The target is immunity protein 8 of a bacterial polymorphic toxin system.

Target sequence: MNAEIKRLHSPDIHDLELYQPEVPEKFGFLLQVMVGPEGVDGEESFDIEVCTPKWLEETYGMNEVVIGRHHLIVREYNYQKIADTIQDFLRECTGESWIEVAEKVSRLGKWEFEDYID

Starting nanobody (VHH), numbered sequentially rather than by an antibody scheme: QVQLVESGGGLVQAGGSLRLSCAASGRTDIIYATAWFRQAPGKEREFVAAVRWNGGTEYADSVKGRFTISRDNAKNTVFLQMNSLKPEDTAVYYCAALEDPRSVRTAENYDYWGQGTQVTVSS

All structures and binding outcomes described here were predicted by computation, and none was measured in an assay.

## Variant 1: Asn54 to Arg and Pro101 to Leu

The first variant changed the binder's Asn54 to Arg and Pro101 to Leu. Asn54, in CDR2, had rested against the target's Phe113 and Tyr116, while Pro101, in CDR3, had sat among target residues Pro37, Gly42, Glu43, Glu44 and Trp98.

The pair ranked far worse than the starting design, which remained the running best. No reliable binding geometry emerged. Both new side chains were larger and might have crowded the interface, but their effects could not be separated.

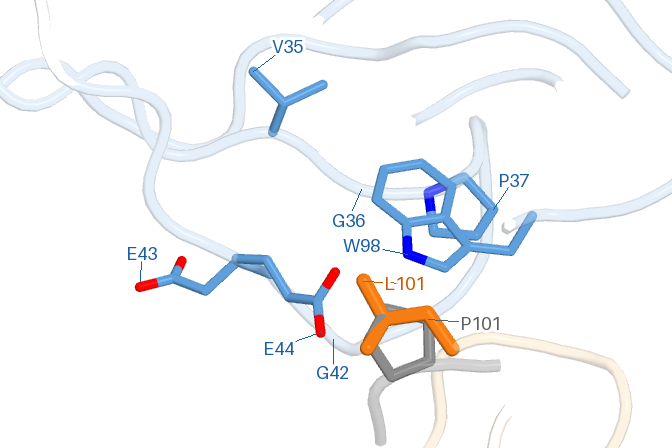
Pro101 to Leu, with the old side chain in gray, the new one in orange and target residues, including Pro37, Glu44 and Trp98, in blue. These views use one predicted model apiece and draw its polar contacts as dashes; some don't hold up in repeat predictions, and the text doesn't count them.

## Variant 2: Arg102 to His

In CDR3, Arg102 to His replaced a side chain that had leaned on the target's Val40. Predicted affinity decreased sharply, and the change was dropped. The nanobody could not be placed with confidence. Perhaps a short, stiff imidazole could not lie along the valine as arginine's flexible chain had.

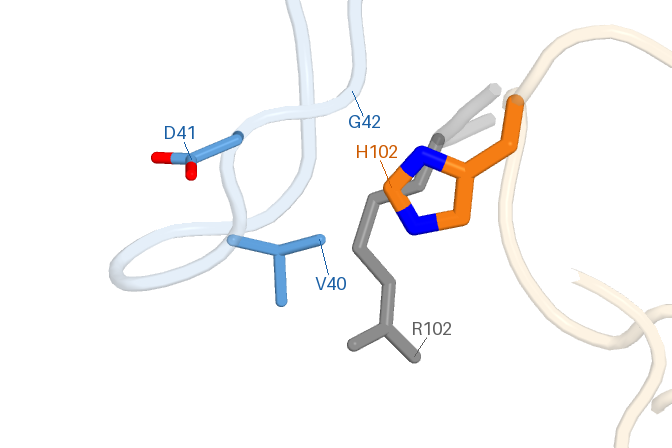
Arg102 to His beside the target's Val40, Asp41 and Gly42.

## Variant 3: Ile31 to Asn

Ile31 to Asn altered a CDR1 residue that had only grazed the target's Ile99. The variant came out behind the starting design in the prediction, and its position on the target was uncertain. So faint a contact hardly explained the loss, though the isoleucine may have helped to support the shape of its own loop.

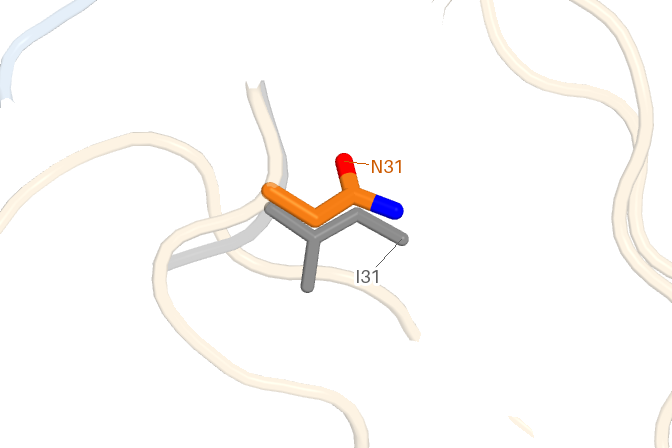
Ile31 to Asn, with no target residue near enough to be drawn.

## Variant 4: Pro101 to Tyr

Pro101 to Tyr put an aromatic ring where the binder's proline had nestled against the target's Pro37, Trp98 and the stretch from Gly42 to Glu44. The calculation strongly disfavored it and gave no dependable model of the complex. A site that fitted proline's compact ring probably had little room for tyrosine, and CDR3 would also have lost a restraint on its backbone.

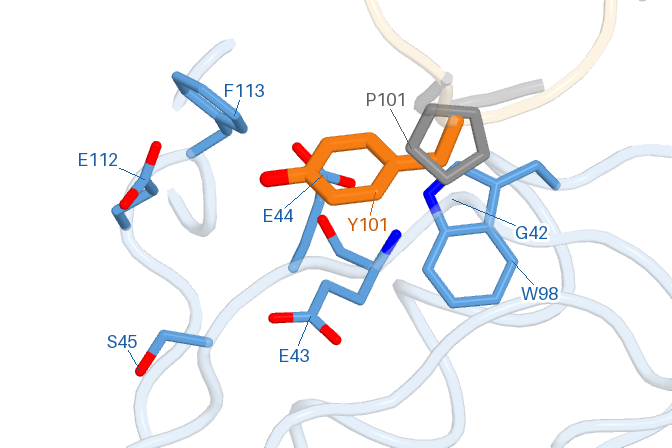
Pro101 to Tyr, overlaid on the earlier design's pose, with target residues including Glu44, Trp98 and Phe113.

## Variant 5: Asp29 to Asn and Arg102 to Met

This variant combined Asp29 to Asn in CDR1 with Arg102 to Met in CDR3. The aspartate had just brushed the target's Ser97, and the arginine had lain against its Val40.

Predicted affinity increased, and both changes passed into the new running best. Asn29 formed a hydrogen bond to the target's Glu96, while Met102 touched the target's Val40 and Asp41. Removing a negative charge near a glutamate could have eased repulsion, and methionine offered a flexible, nonpolar chain to the valine. Either change, or both, might have produced the gain.

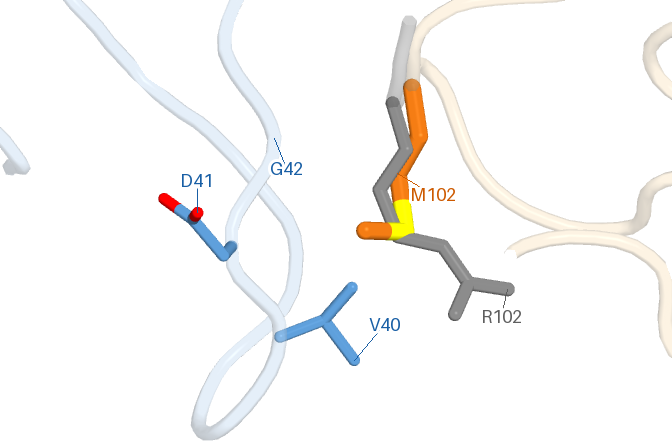
Arg102 to Met next to target residues Val40, Asp41 and Gly42.

## Variant 6: Asp100 to Tyr

Asp100 to Tyr replaced a CDR3 carboxylate that had been lying against the target's Pro37 and Val40. The variant ranked better and became the running best.

Tyr100 kept both contacts and also reached the target's Met1. An aromatic ring probably suited this nonpolar patch better than a charge, which is costly to strip of water. Elsewhere, the binder's Pro101 gained packing and a backbone-to-backbone hydrogen bond with target Glu43, and its Tyr32 reached target Ile99, although its Met102 slipped off Val40.

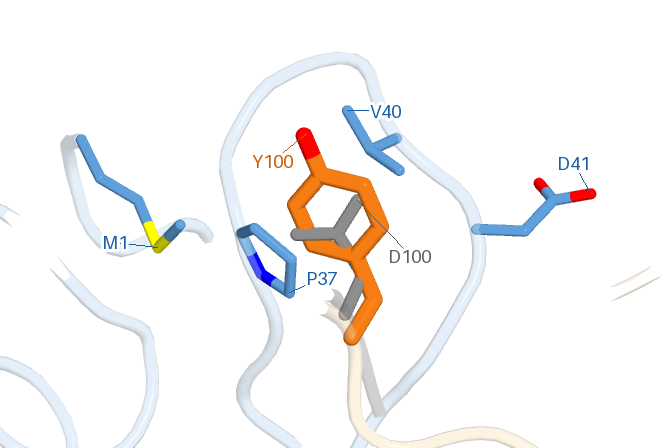
Asp100 to Tyr with the target's Met1, Pro37, Val40 and Asp41.

## Variant 7: Tyr32 to Arg

In CDR1, Tyr32 to Arg exchanged a residue that had hydrogen-bonded to the target's Glu44 and packed against that glutamate, Trp98 and Ile99. It came out far behind the running best in the prediction, with no trustworthy placement on the target. Arginine could in principle have paired with the glutamate, but it was probably a poor substitute for a ring fitted against hydrophobic helix residues.

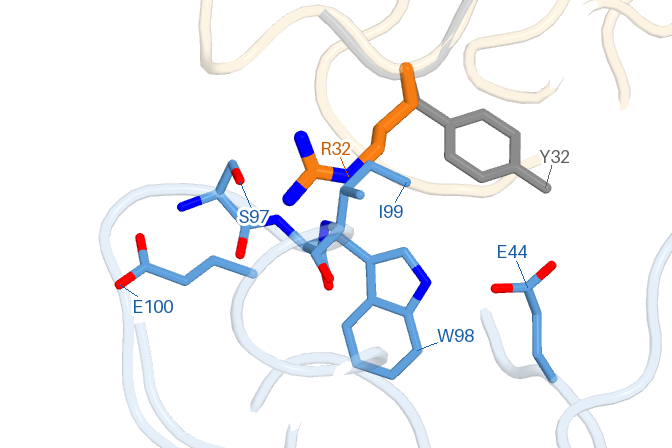
Tyr32 to Arg, superimposed on the earlier design's pose, near target residues including Glu44, Trp98 and Ile99.

## Variant 8: Pro101 to Trp

Next came Pro101 to Trp. This binder proline still sat between the target's Pro37, Trp98 and Gly42 to Glu44, now with the main-chain hydrogen bond to Glu43. Predicted affinity decreased steeply, so proline stayed. The calculation settled on no convincing complex, and as with tyrosine at this position, excess bulk and a looser backbone were both plausible causes.

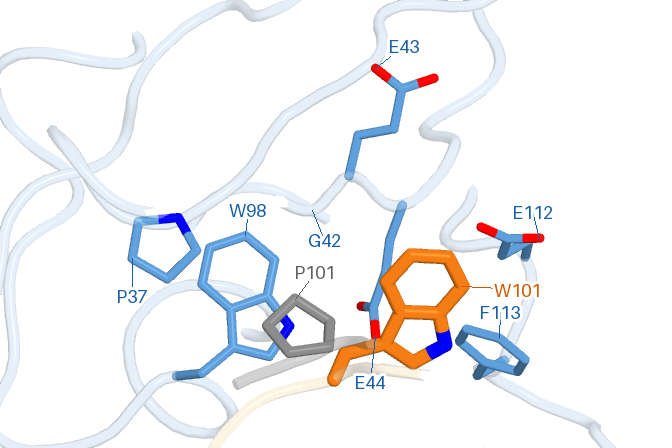
Pro101 to Trp among target residues including Pro37, Glu43, Glu44 and Trp98.

## Variant 9: Tyr100 to Trp

Tyr100 to Trp enlarged the CDR3 ring that covered the target's Met1, Pro37 and Val40. The variant ranked about level with the running best, and tyrosine was retained. Tryptophan covered the same residues, while the binder's Tyr32 lost touch with target Ile99. The patch seemed to want an aromatic face, with no particular need for the hydroxyl or a larger ring.

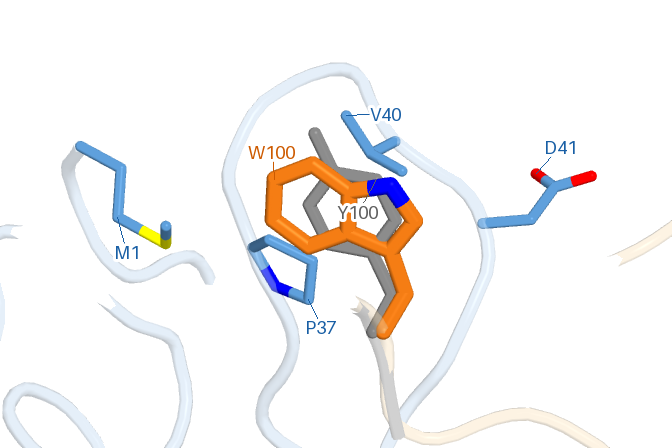
Tyr100 to Trp alongside the target's Met1, Pro37, Val40 and Asp41.

## Variant 10: Tyr32 to Asn

Tyr32 to Asn shortened the CDR1 side chain that spanned the target's Glu44, Trp98 and Ile99. The calculation disfavored the change, and it was not kept. Asparagine made only a glancing contact with Trp98, and the hydrogen bond to Glu44 was gone. Together with the arginine result, this suggested that polar groups alone could not replace tyrosine's combination of reach, ring surface and hydroxyl.

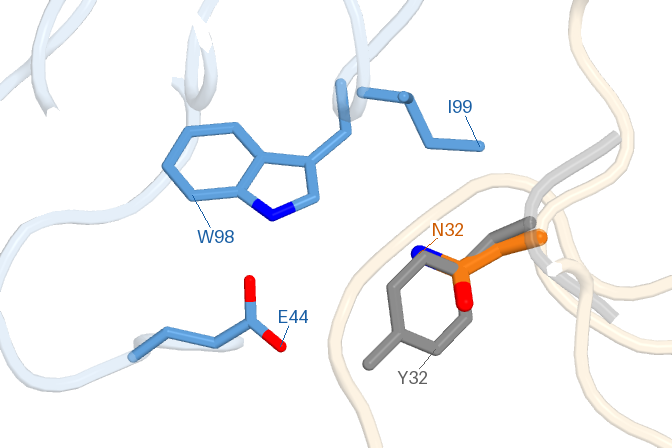
Tyr32 to Asn with target residues Glu44, Trp98 and Ile99.

## Variant 11: Gly56 to Leu and Glu99 to Asp

Gly56 to Leu in CDR2 was paired with Glu99 to Asp in CDR3. The glycine had made no consistent contact, and the glutamate had only skimmed the target's Met1 and Trp98.

Predicted affinity was essentially unchanged, and neither change was carried forward. Leu56 settled against the target's Phe113 and Tyr116, Asp99 lightly touched its Trp98, and the binder's framework Arg71 gained a salt bridge to target Asp118. The added contacts may have been worth little, or they may have been offset by the loss of glycine's flexibility or by the shorter acid.

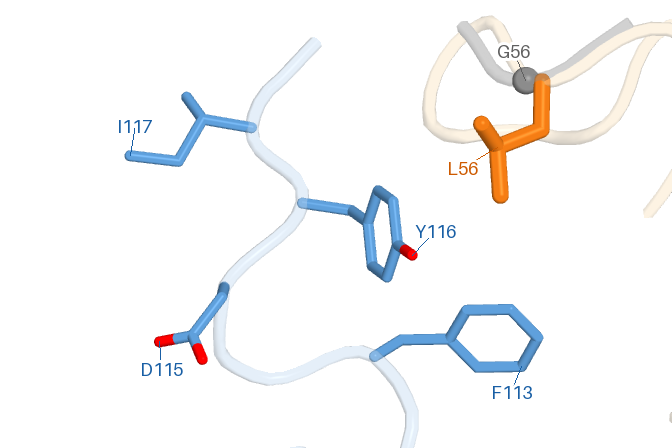
Gly56 to Leu near the target's Phe113, Asp115, Tyr116 and Ile117.

## Variant 12: Asn29 to Gln

Asn29 to Gln lengthened the CDR1 amide that had hydrogen-bonded to the target's Glu96. The prediction put the two designs roughly even, and asparagine stayed. Glutamine made only marginal contact with target Glu96 and Ser97. Since the hydrogen bond disappeared at no evident cost, it was probably a minor part of the interface.

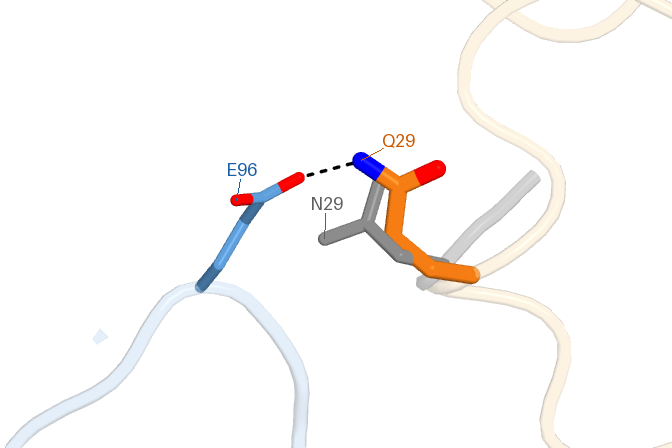
Asn29 to Gln beside the target's Glu96.

## Variant 13: Tyr100 to Pro

In CDR3, Tyr100 to Pro replaced the ring lying on the target's Met1, Pro37 and Val40. This variant ranked worse than the running best and was set aside. Proline left that patch uncovered and only just reached target Asp41. Lost nonpolar packing was the likeliest explanation, although two consecutive prolines might also have bent the loop differently.

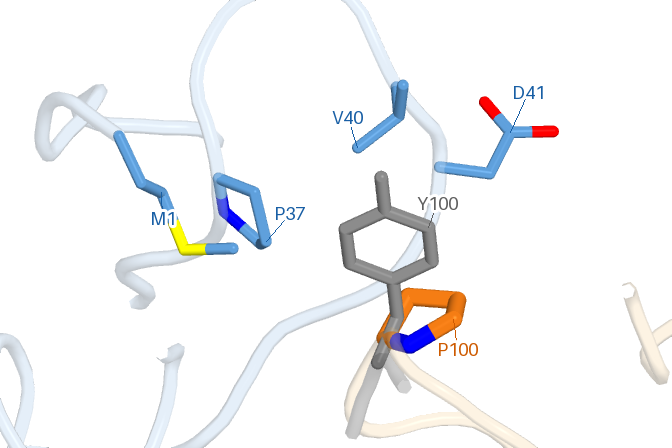
Tyr100 to Pro with target residues Met1, Pro37, Val40 and Asp41.

## Variant 14: Asn29 to Asp and Pro101 to Leu

Asn29 to Asp restored the original CDR1 residue, alongside Pro101 to Leu in CDR3. The asparagine had bonded to the target's Glu96, and the proline had filled the site between target Pro37, Trp98 and Gly42 to Glu44.

The combination was heavily disfavored by the calculation, which found no well-defined binding mode, and both changes were discarded. Suspicion fell mainly on the leucine, because the starting design had docked with Asp29, but this variant alone could not assign the blame.

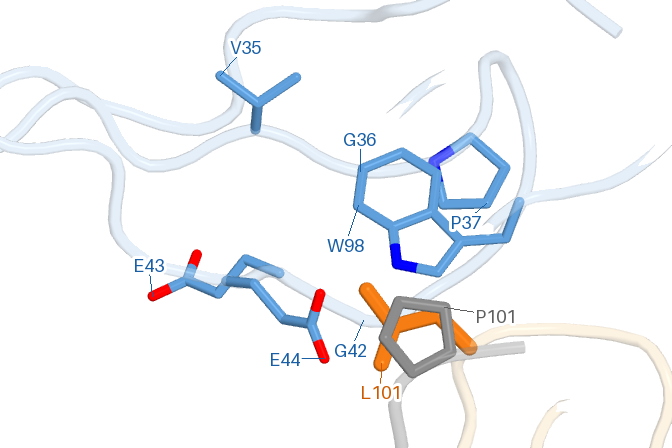
Pro101 to Leu surrounded by target residues including Pro37, Gly42, Glu44 and Trp98.

## Variant 15: Asn29 to Pro

Asn29 to Pro placed a cyclic residue at the CDR1 position that hydrogen-bonded to target Glu96. It ranked far worse than the running best. Pro29 had no lasting contact with the target, yet the missing bond was an unlikely cause, as glutamine had lost it without penalty. More probably proline, with its restricted backbone angles and lack of an amide hydrogen, distorted the loop that carried the binder's Tyr32.

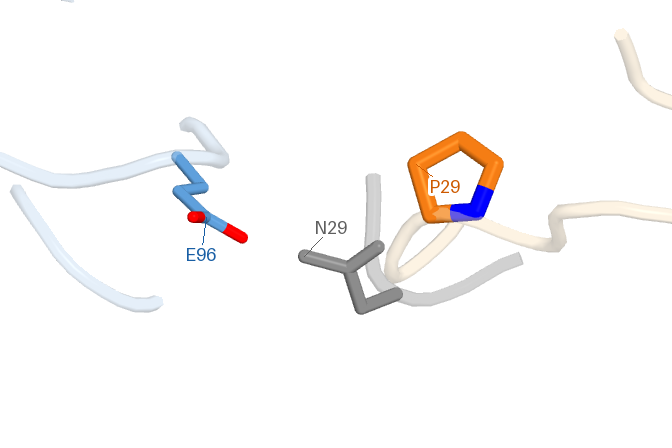
Asn29 to Pro near target residue Glu96.

## Variant 16: Pro101 to Leu

Here Pro101 to Leu was the only change, at the CDR3 residue that touched the target's Pro37, Gly42, Glu43, Glu44 and Trp98 and shared a backbone hydrogen bond with Glu43.

Predicted affinity decreased greatly, and the running best stood. Again the complex could not be modelled reliably. Leucine alone was thus enough for a loss like those of the two paired variants that contained it. Hydrophobicity apparently could not stand in for proline's small size or fixed backbone.

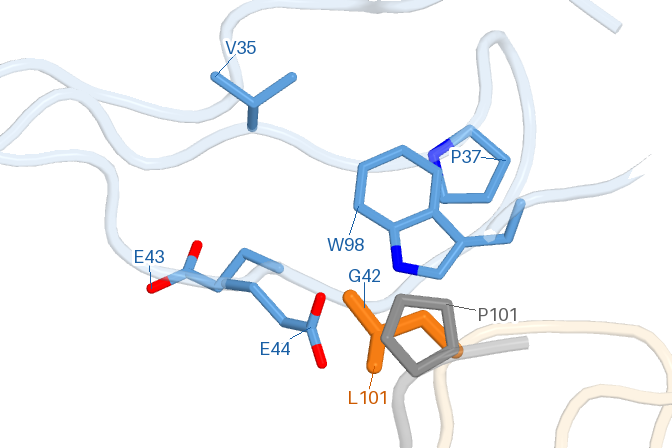
Pro101 to Leu with target residues including Val35, Pro37, Glu43 and Trp98.

## Variant 17: Trp53 to Phe

Trp53 to Phe put a smaller aromatic in CDR2, where the indole had rested on the target's Ile99, Trp111 and Phe113. The variant came out ahead in the prediction and became the running best.

Phe53 held those contacts and added target Tyr116, which the tryptophan had touched in the starting design but no longer packed against. The binder's Tyr32 meanwhile lost its contact with target Ile99. The smaller ring may have seated more neatly in this largely aromatic cluster.

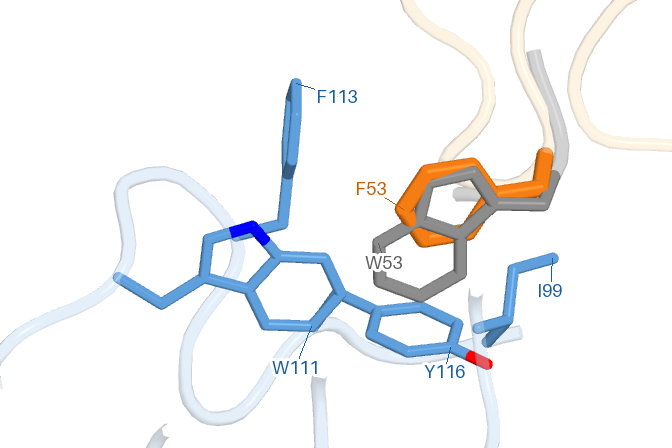
Trp53 to Phe among the target's Ile99, Trp111, Phe113 and Tyr116.

## The final design

Variant 17 was the best overall, carrying Asp29 to Asn, Trp53 to Phe, Asp100 to Tyr and Arg102 to Met. It ranked far better than the starting nanobody, and its interface was predicted with confidence.

Final sequence: QVQLVESGGGLVQAGGSLRLSCAASGRTNIIYATAWFRQAPGKEREFVAAVRFNGGTEYADSVKGRFTISRDNAKNTVFLQMNSLKPEDTAVYYCAALEYPMSVRTAENYDYWGQGTQVTVSS

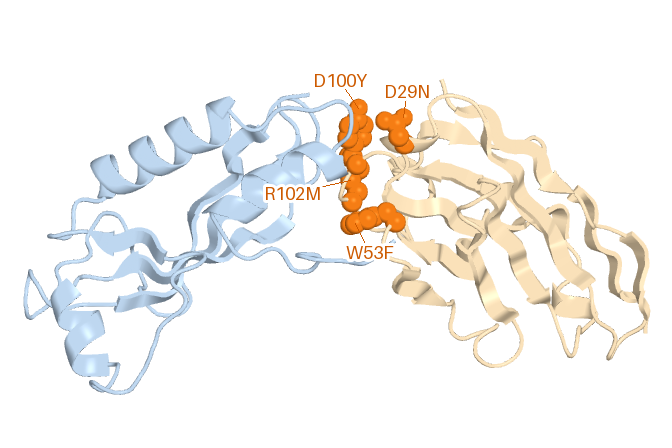
The whole final complex, with the target in pale blue, the binder in pale orange and the side chains that differ from the start as orange spheres.

## What this target wants from a binder

The predictions favored an interface built on rings at binder positions 32, 53, 100 and 101. In CDR3 they favored proline at 101, tucked between the target's Pro37, Trp98 and Gly42 to Glu44, with a backbone hydrogen bond to Glu43. Beside it they preferred tyrosine or tryptophan at 100, covering the target's Met1, Pro37 and Val40. In CDR1 they favored Tyr32, which both bonded to target Glu44 and lay against target Trp98. In CDR2 phenylalanine at 53 was preferred to tryptophan for the target's Ile99, Trp111, Phe113 and Tyr116, with the binder's Asn54 also resting on the last two.

Around that core, the calculation favored a neutral amide at binder position 29 together with methionine at 102, though their separate contributions were not resolved, and isoleucine over asparagine at 31. It disfavored leucine or an aromatic at 101, arginine or asparagine at 32, histidine at 102, aspartate at 100, and proline at either 29 or 100. Extra contacts did not always raise predicted affinity, and the gains traceable to a single change came from fitting a suitable aromatic ring to a nonpolar patch that the binder already touched.